A single tryptophan stands out in this target, on a helical surface it shares with several phenylalanines and leucines. The target is an HTH lysR-type domain-containing protein from Klebsiella pneumoniae, possibly one domain of it, and the binder was a 119-residue nanobody.

Target sequence: MSPFSRFAHYFIAVARCGSLRRAAEQLHISASAINRQILQAEEAFGTPLFERLPEGLRMTTAGELLYDNLLRWQRSFARRGRNSMSCRG

Starting nanobody: QVQLQESGGGLVQSGGSLRLSCAASRNISRINIMGWYRQAPGNQRELVASILGPRFTDYVDSVKGRFTISRDIAENTVYLQMNSLNPEDTAVYYCKGFILRTTSADDYWGKGTQVTVSS

The predicted pose of the binder on its target:
Amino acid sequence: MSPFSRFAHYFIAVARCGSLRRAAEQLHISASAINRQILQAEEAFGTPLFERLPEGLRMTTAGELLYDNLLRWQRSFARRGRNSMSCRG
Amino acid sequence: QVQLQESGGGLVQSGGSLRLSCAASRNISRINIMGWYRQAPGNQRELVASILGPRFTDYVDSVKGRFTISRDIAENTVYLQMNSLNPEDTAVYYCKGFILRTTSADDYWGKGTQVTVSS
């Protein structure tokens, strides 16, 4: 695992799953713990990172820019394109 | 163009301490994520510590309890306090900054500062 922050791990899970519940199940932690981290980050960045839609959560433009940055920060040769997290519909 | 400037590196004996600083070369009102990376000879650059906004900090396991990342918002500066240094900590230490805006983002890297820990 990349030594990058726990926030990055949580954020990427939510982005890929489109759902706090599914990300929480995949990561084996509570949805409230993930939600708290996301809300704290949105406050710190001063902009929303996700928007709520009828079908779930979608990244905002800022969320997409952060996602790209976090993937580059997490870059591990063995793990970059092979994240074990699965949120296939 | 904005540049980050590291300082505070040097030679220290095992068990010693150093404090690294990373300051912006120009007036930057805000950097949202700051990180310290290091690169030892023959190795890839690795993340050591990060701070998101004012409070989200993280550390690689090998430095937990010994290193502390902190931020001085008024001076737009981030620090890495390194205690209980050992020879495996010898590396060039780089600062990285990331600014996120509503529709754009920018990365900045420092030029690095050498830390050498003698046994």

All structures and effects on binding were computed, and none was measured. Numbering is sequential along each chain, with no antibody scheme applied. Every swap was made in the binder, on the best design so far, called the parent. The starting design had no reliable modelled pose.

The Ser50 to Asn variant, in CDR2, was predicted to bind more strongly than the start. A defined pose emerged, with Asn50 against the target's Phe4 and Trp73. An amide can lie along aromatic rings, but with no earlier pose to compare, the cause remained uncertain. This variant became the parent.

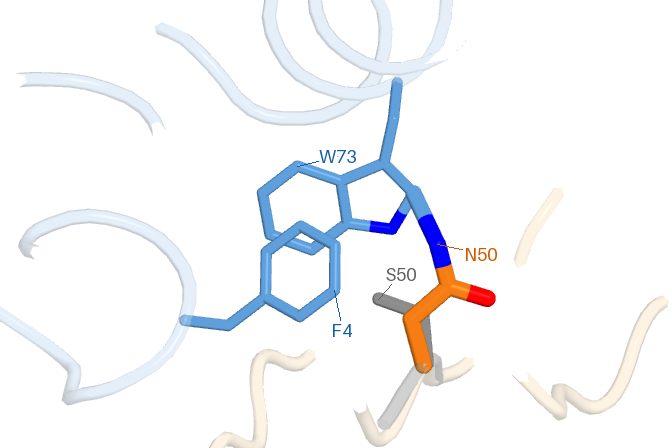
Ser50 to Asn beside Phe4 and Trp73, with the old binder laid onto the new pose, the old side chain gray, the new one orange and target residues blue. Throughout, dashed lines are the polar contacts of just the one model drawn; the text counts only contacts that most of the models share.

Swapping Arg101 to Tyr and Thr102 to Gln in CDR3 hurt predicted binding. Arg101 had grazed the target's Ala62, and Thr102 had shared a backbone-to-backbone hydrogen bond with it. Neither replacement kept a steady contact, and the binder's Leu100 also left Ala62, suggesting that the loop had shifted.

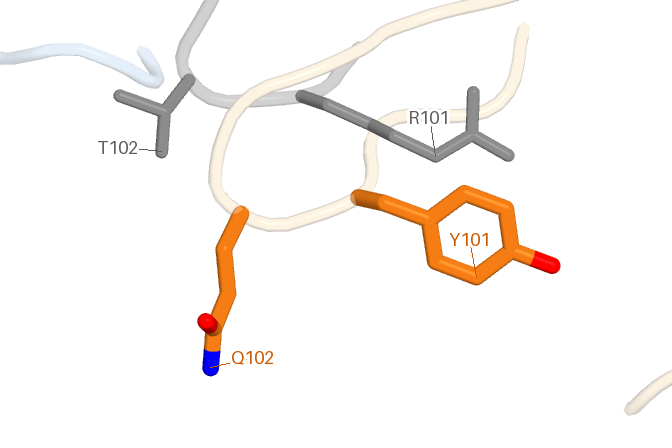
Arg101 to Tyr and Thr102 to Gln, with the old binder laid onto the new pose.

Tyr59 to Arg in CDR2, with Ala105 to Thr in CDR3, was expected to weaken the complex greatly. Tyr59 had brushed the target's Phe77, Ala105 had rested on its Leu65, and the variant had no dependable pose. Both swaps added polarity beside hydrophobic residues, and either could have been responsible.

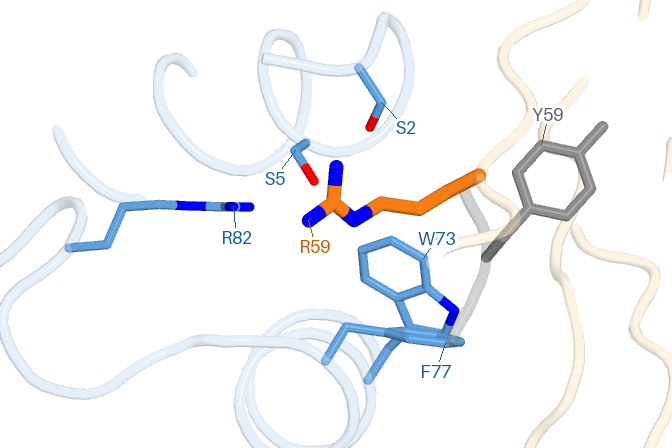
Tyr59 to Arg laid onto the parent's pose, near the target's Ser2, Ser5, Trp73, Phe77 and Arg82.

For Phe56 to Met in CDR2, modelled binding was stronger than the parent's. The ring had lain against the target's Pro3, Phe4 and Phe7. Methionine kept Pro3 and Phe4, while the binder's Leu100 lost the target's Leu65. A flexible chain may have fitted better, though the contacts did not explain the gain. Met56 was carried forward.

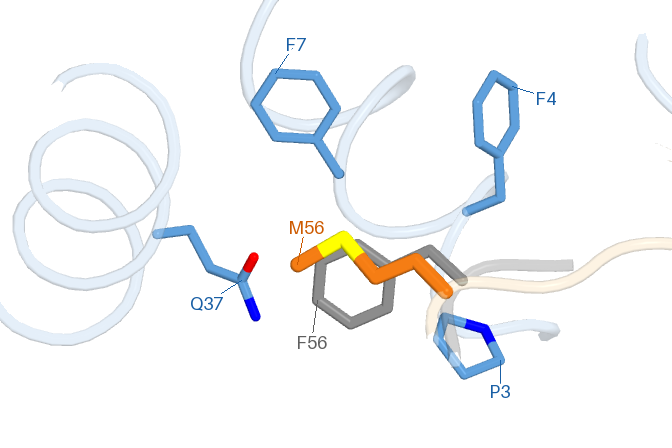
Phe56 to Met near the target's Pro3, Phe4, Phe7 and Gln37.

The Phe98 to Leu swap in CDR3 lowered predicted binding. Leucine retained the contact with the target's Asn69 and added Trp73. The binder's Ile33 moved from the target's Phe4 to Trp73, which framework Leu47 lost, so the cost may have lain in rearranged packing.

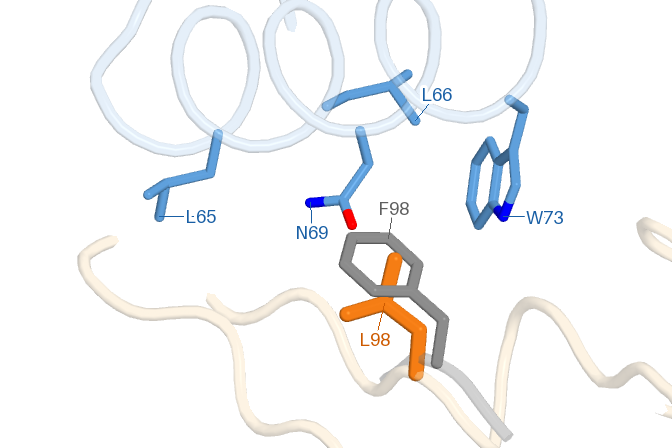
Phe98 to Leu near the target's Leu65, Leu66, Asn69 and Trp73.

Leu100 to Ile in CDR3 was expected to destabilize the complex considerably. Isoleucine kept the target's Phe45 and Ala62 and added Leu66. Elsewhere, the binder's Leu47, Met56 and Val60 lost the target's Trp73, Phe4 and Phe77, respectively. Those distant losses seemed to matter more than the local fit in this parent.

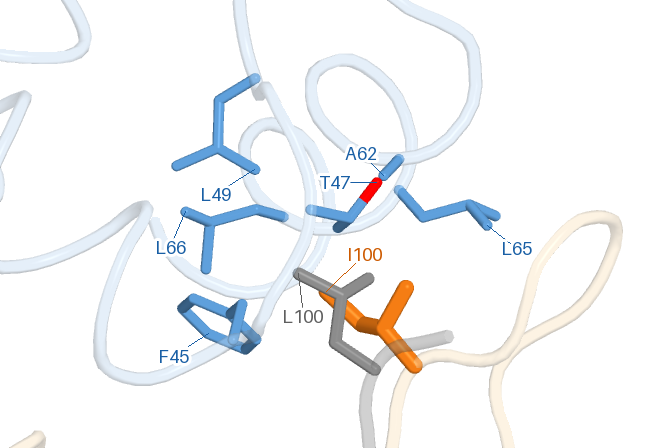
Leu100 to Ile among the target's Phe45, Ala62, Leu65 and Leu66.

With Arg101 to Gly, computed binding was weaker than the parent's. Both residues touched the target only lightly, around Ala62, but the binder's Thr102 lost its backbone hydrogen bond to that alanine. Glycine may have left the loop too mobile.

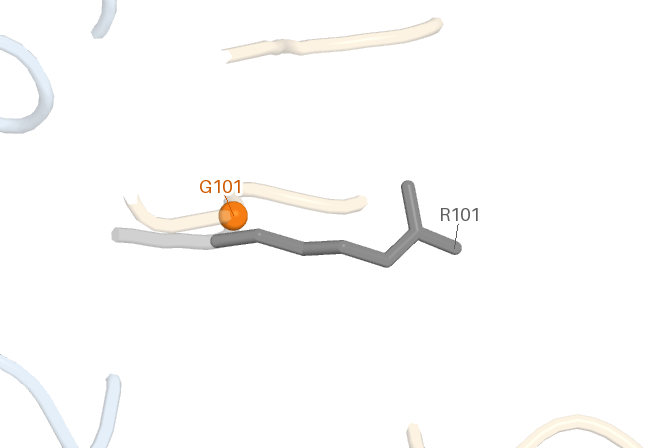
Arg101 to Gly, with no target residue close enough to draw.

Asn32 to Tyr in CDR1, together with Asn50 to Tyr, reduced predicted binding. Asn32 had lain against the target's Phe45; Tyr32 also reached Ala44 and hydrogen-bonded to its backbone. Tyr50 pressed on the target's Phe4 and Trp73, which Asn50 had only skimmed in this parent, while the binder's Leu47 lost Trp73. The larger rings added contact with no evident benefit.

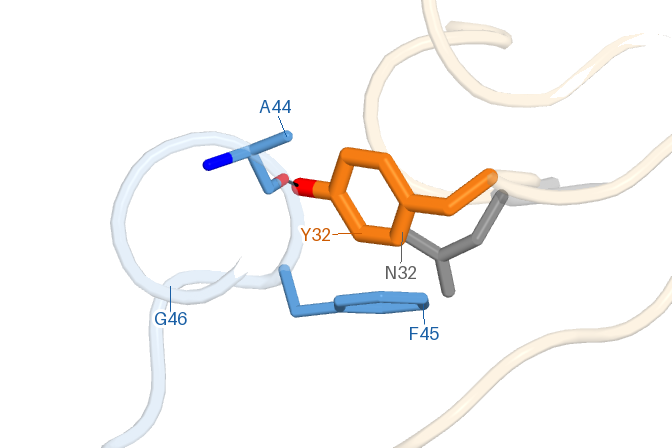
Asn32 to Tyr beside the target's Ala44, Phe45 and Gly46.

Asn32 to Gly with Phe98 to Leu was expected to strengthen the complex greatly. Gly32 only grazed the target's Ala44 and Phe45, and position 98 moved from the target's Asn69 to Phe45. The binder's Arg30 now lay against Phe45 and Gly46 and hydrogen-bonded to the backbone of Glu43, although the bond from its Thr102 to Ala62 was lost. Since Leu98 alone had been unfavorable, glycine probably enabled the gain, perhaps by letting CDR1 settle closer. Both swaps entered the parent.

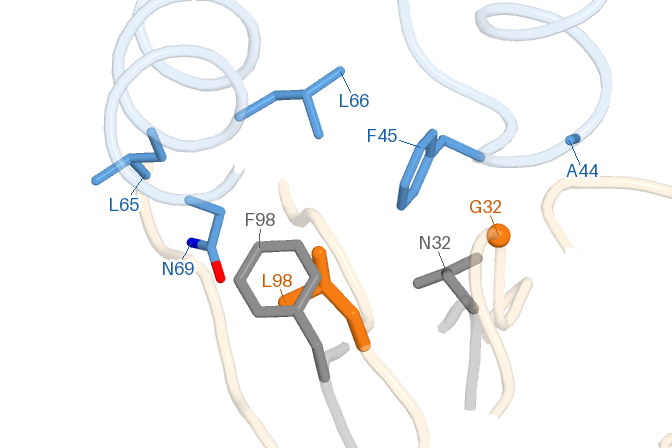
Asn32 to Gly and Phe98 to Leu near the target's Ala44, Phe45, Leu65, Leu66 and Asn69.

For Ser29 to Val in CDR1 with Leu100 to Ile, predicted binding was far weaker than the parent's. Position 29 had no steady contact before or after, and Ile100 added the target's Leu65 and Leu66. The binder's Arg30, however, lost Glu43, Phe45 and Gly46, which suggested a displaced CDR1.

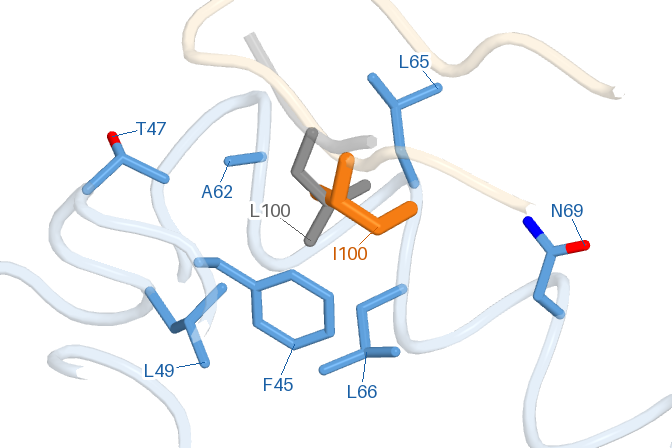
Leu100 to Ile near the target's Phe45, Ala62, Leu65, Leu66 and Asn69.

Pairing Leu100 to Ile with Thr103 to Ser in CDR3 was about neutral for predicted binding. Ile100 again added the target's Leu65 and Leu66, while Ser103, like threonine, just skirted Thr61 and Leu65. The binder's Arg30 stayed in place, and the parent was retained.

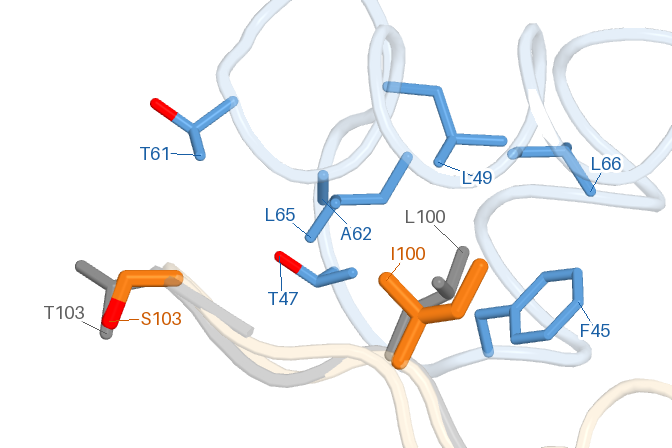
Leu100 to Ile and Thr103 to Ser near the target's Phe45, Thr61, Ala62, Leu65 and Leu66.

Leu100 to Ile alone was expected to leave the complex essentially unchanged. It made the same added contacts without disturbing others, so its earlier penalty apparently depended on the parent. This also pointed to Val29, alone or in combination, as the reason Arg30 had been dislodged. Leu100 stayed.

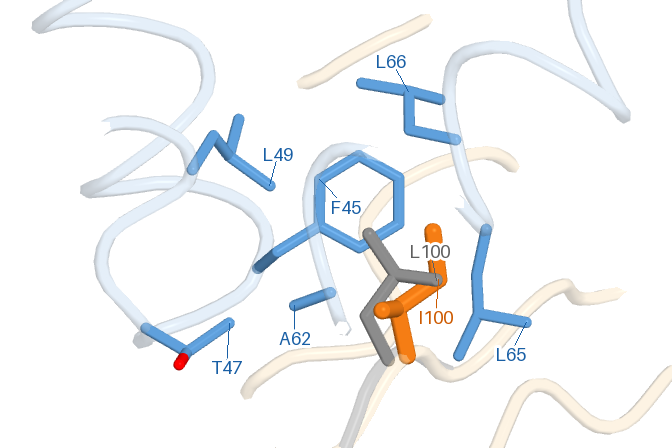
Leu100 to Ile beside the target's Phe45, Ala62, Leu65 and Leu66.

The Gly32 to Ala variant bound far more weakly than the parent in the model. Alanine sat more firmly on the target's Phe45, but the binder's Ile33 lost that ring and its Arg30 lost the hydrogen bond to Glu43. Even a methyl group seemed to spoil the loop's fit, through crowding or reduced backbone freedom.

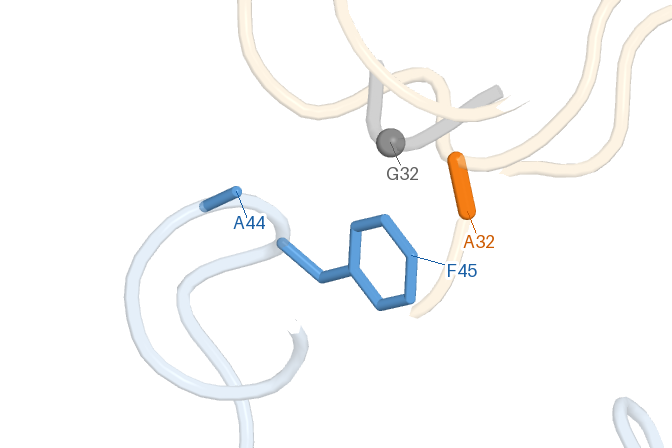
Gly32 to Ala beside the target's Ala44 and Phe45.

The Gly53 to Arg swap in CDR2 hurt predicted binding badly. Glycine had brushed the target's Ala44, whereas arginine lay along Gln40 and formed a salt bridge with Glu43. The binder's Met56 lost the target's Phe7. The ion pair apparently could not repay a disturbance to the loop.

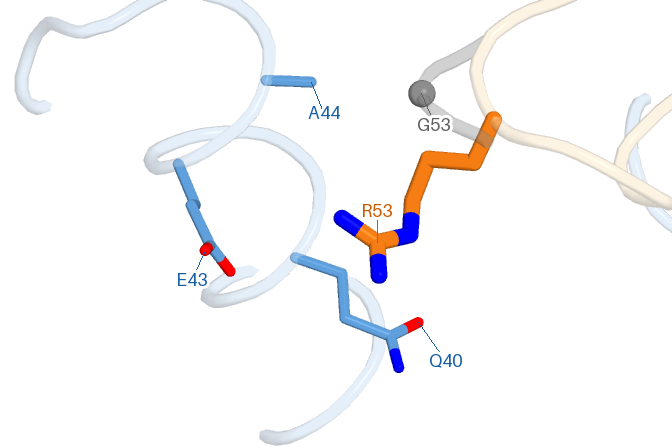
Gly53 to Arg near the target's Gln40, Glu43 and Ala44.

Ile33 to Val in CDR1, with Thr103 to Ile, was expected to make little difference to the complex. Valine kept the target's Phe4 and Phe45 and added Trp73, and Ile103 remained marginal at Thr61 and Leu65. New hydrogen bonds from the binder's Tyr37 to Trp73 and its Asp58 to Ser5 brought no net gain, so the parent stood.

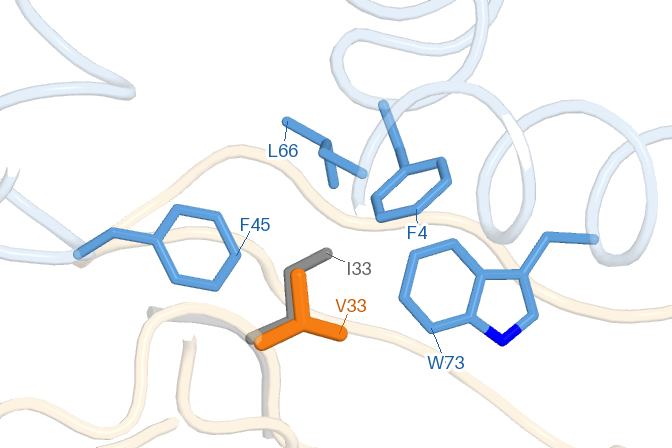
Ile33 to Val among the target's Phe4, Phe45, Leu66 and Trp73.

With Gly32 to Tyr, computed binding fell far below the parent's. The ring covered the target's Ala44 and Phe45, while the binder's Arg30 lost Glu43, Phe45 and Gly46. As with alanine, a side chain here seemed incompatible with the best placement of Arg30.

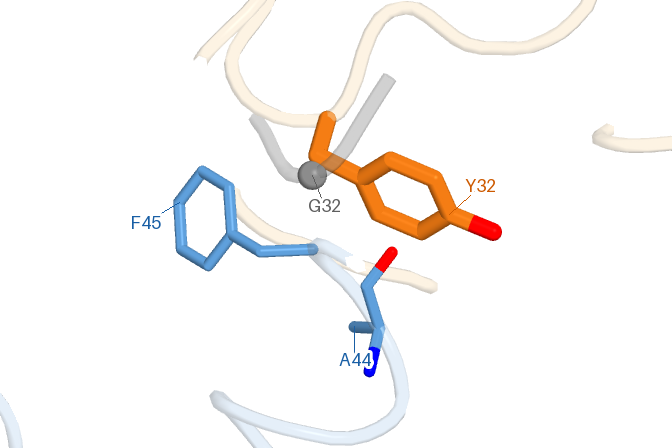
Gly32 to Tyr beside the target's Ala44 and Phe45.

The Leu52 to Gln swap in CDR2 sharply reduced predicted binding. Leucine had bridged the target's Phe4, Phe7 and Phe45. Glutamine lost Phe45, and the binder's Arg30 lost the target's Gly46. A polar amide was probably costly to bury among these rings.

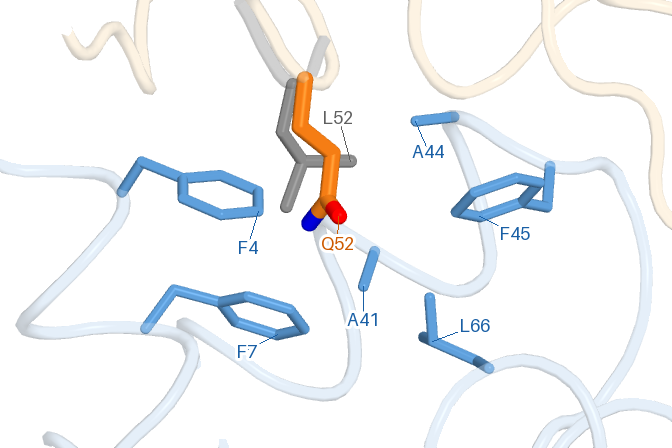
Leu52 to Gln among the target's Phe4, Phe7, Ala41, Ala44, Phe45 and Leu66.

Arg30 to Leu with Gly32 to Tyr was expected to weaken the complex severely. Leu30 kept none of arginine's contacts with the target's Glu43 through Gly46. Tyr32 lay against Ala44 and Phe45 and hydrogen-bonded to the Phe45 backbone, but the binder's Leu98 lost that residue. Tyr32 alone had already been very costly, so leucine's share was unclear.

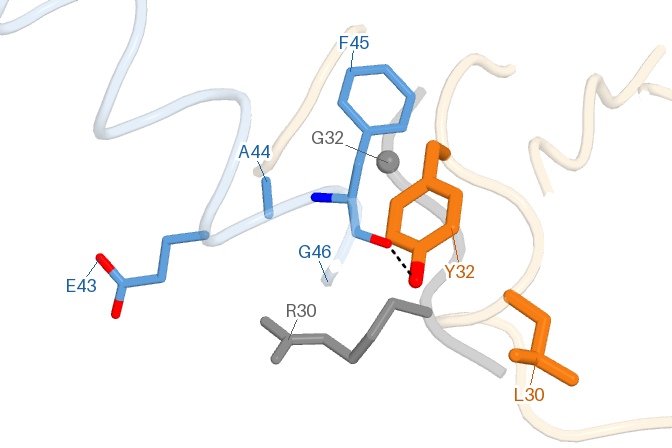
Arg30 to Leu and Gly32 to Tyr near the target's Glu43, Ala44, Phe45 and Gly46.

The best design overall carried Asn32 to Gly, Ser50 to Asn, Phe56 to Met and Phe98 to Leu. It had a confident modelled interface and was predicted to bind far better than the start.

Final nanobody: QVQLQESGGGLVQSGGSLRLSCAASRNISRIGIMGWYRQAPGNQRELVANILGPRMTDYVDSVKGRFTISRDIAENTVYLQMNSLNPEDTAVYYCKGLILRTTSADDYWGKGTQVTVSS

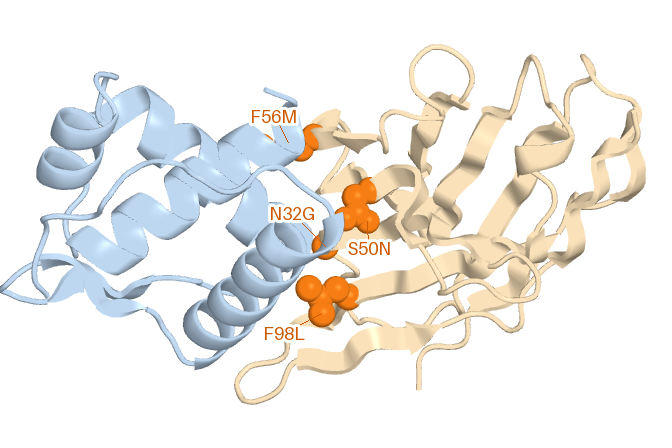
The final complex, with the target pale blue, the binder pale orange and side chains that differ from the start as orange spheres.

The predictions favored hydrophobic cover for the target's Phe4, Phe7 and Phe45. The binder's Ile33, Leu52, Leu98 and Leu100 surrounded Phe45, with Ile33 and Leu52 also reaching Phe4. Leu52 fared much better than glutamine, while isoleucine at 100 and valine at 33 appeared tolerable in the final setting. Asn50 against the target's Phe4 and a flexible Met56 along its Pro3, Phe7, Gln37 and Gln40 were also favored. Trp73, though conspicuous, was not a steady contact in the end.

At the edges, the binder's Arg30 hydrogen-bonded to the target's Glu43 backbone, its Thr57 to the Phe4 backbone and its Asp58 to Ser2. Its Leu47 and Ala105 rested on the target's Phe77 and Leu65, while its Lys64 near the target's Arg79 remained an untested like-charge pairing. The predictions favored keeping glycine at binder positions 32 and 53, and avoiding polar groups amid the phenylalanines or any added contact that came at the cost of Arg30's hold.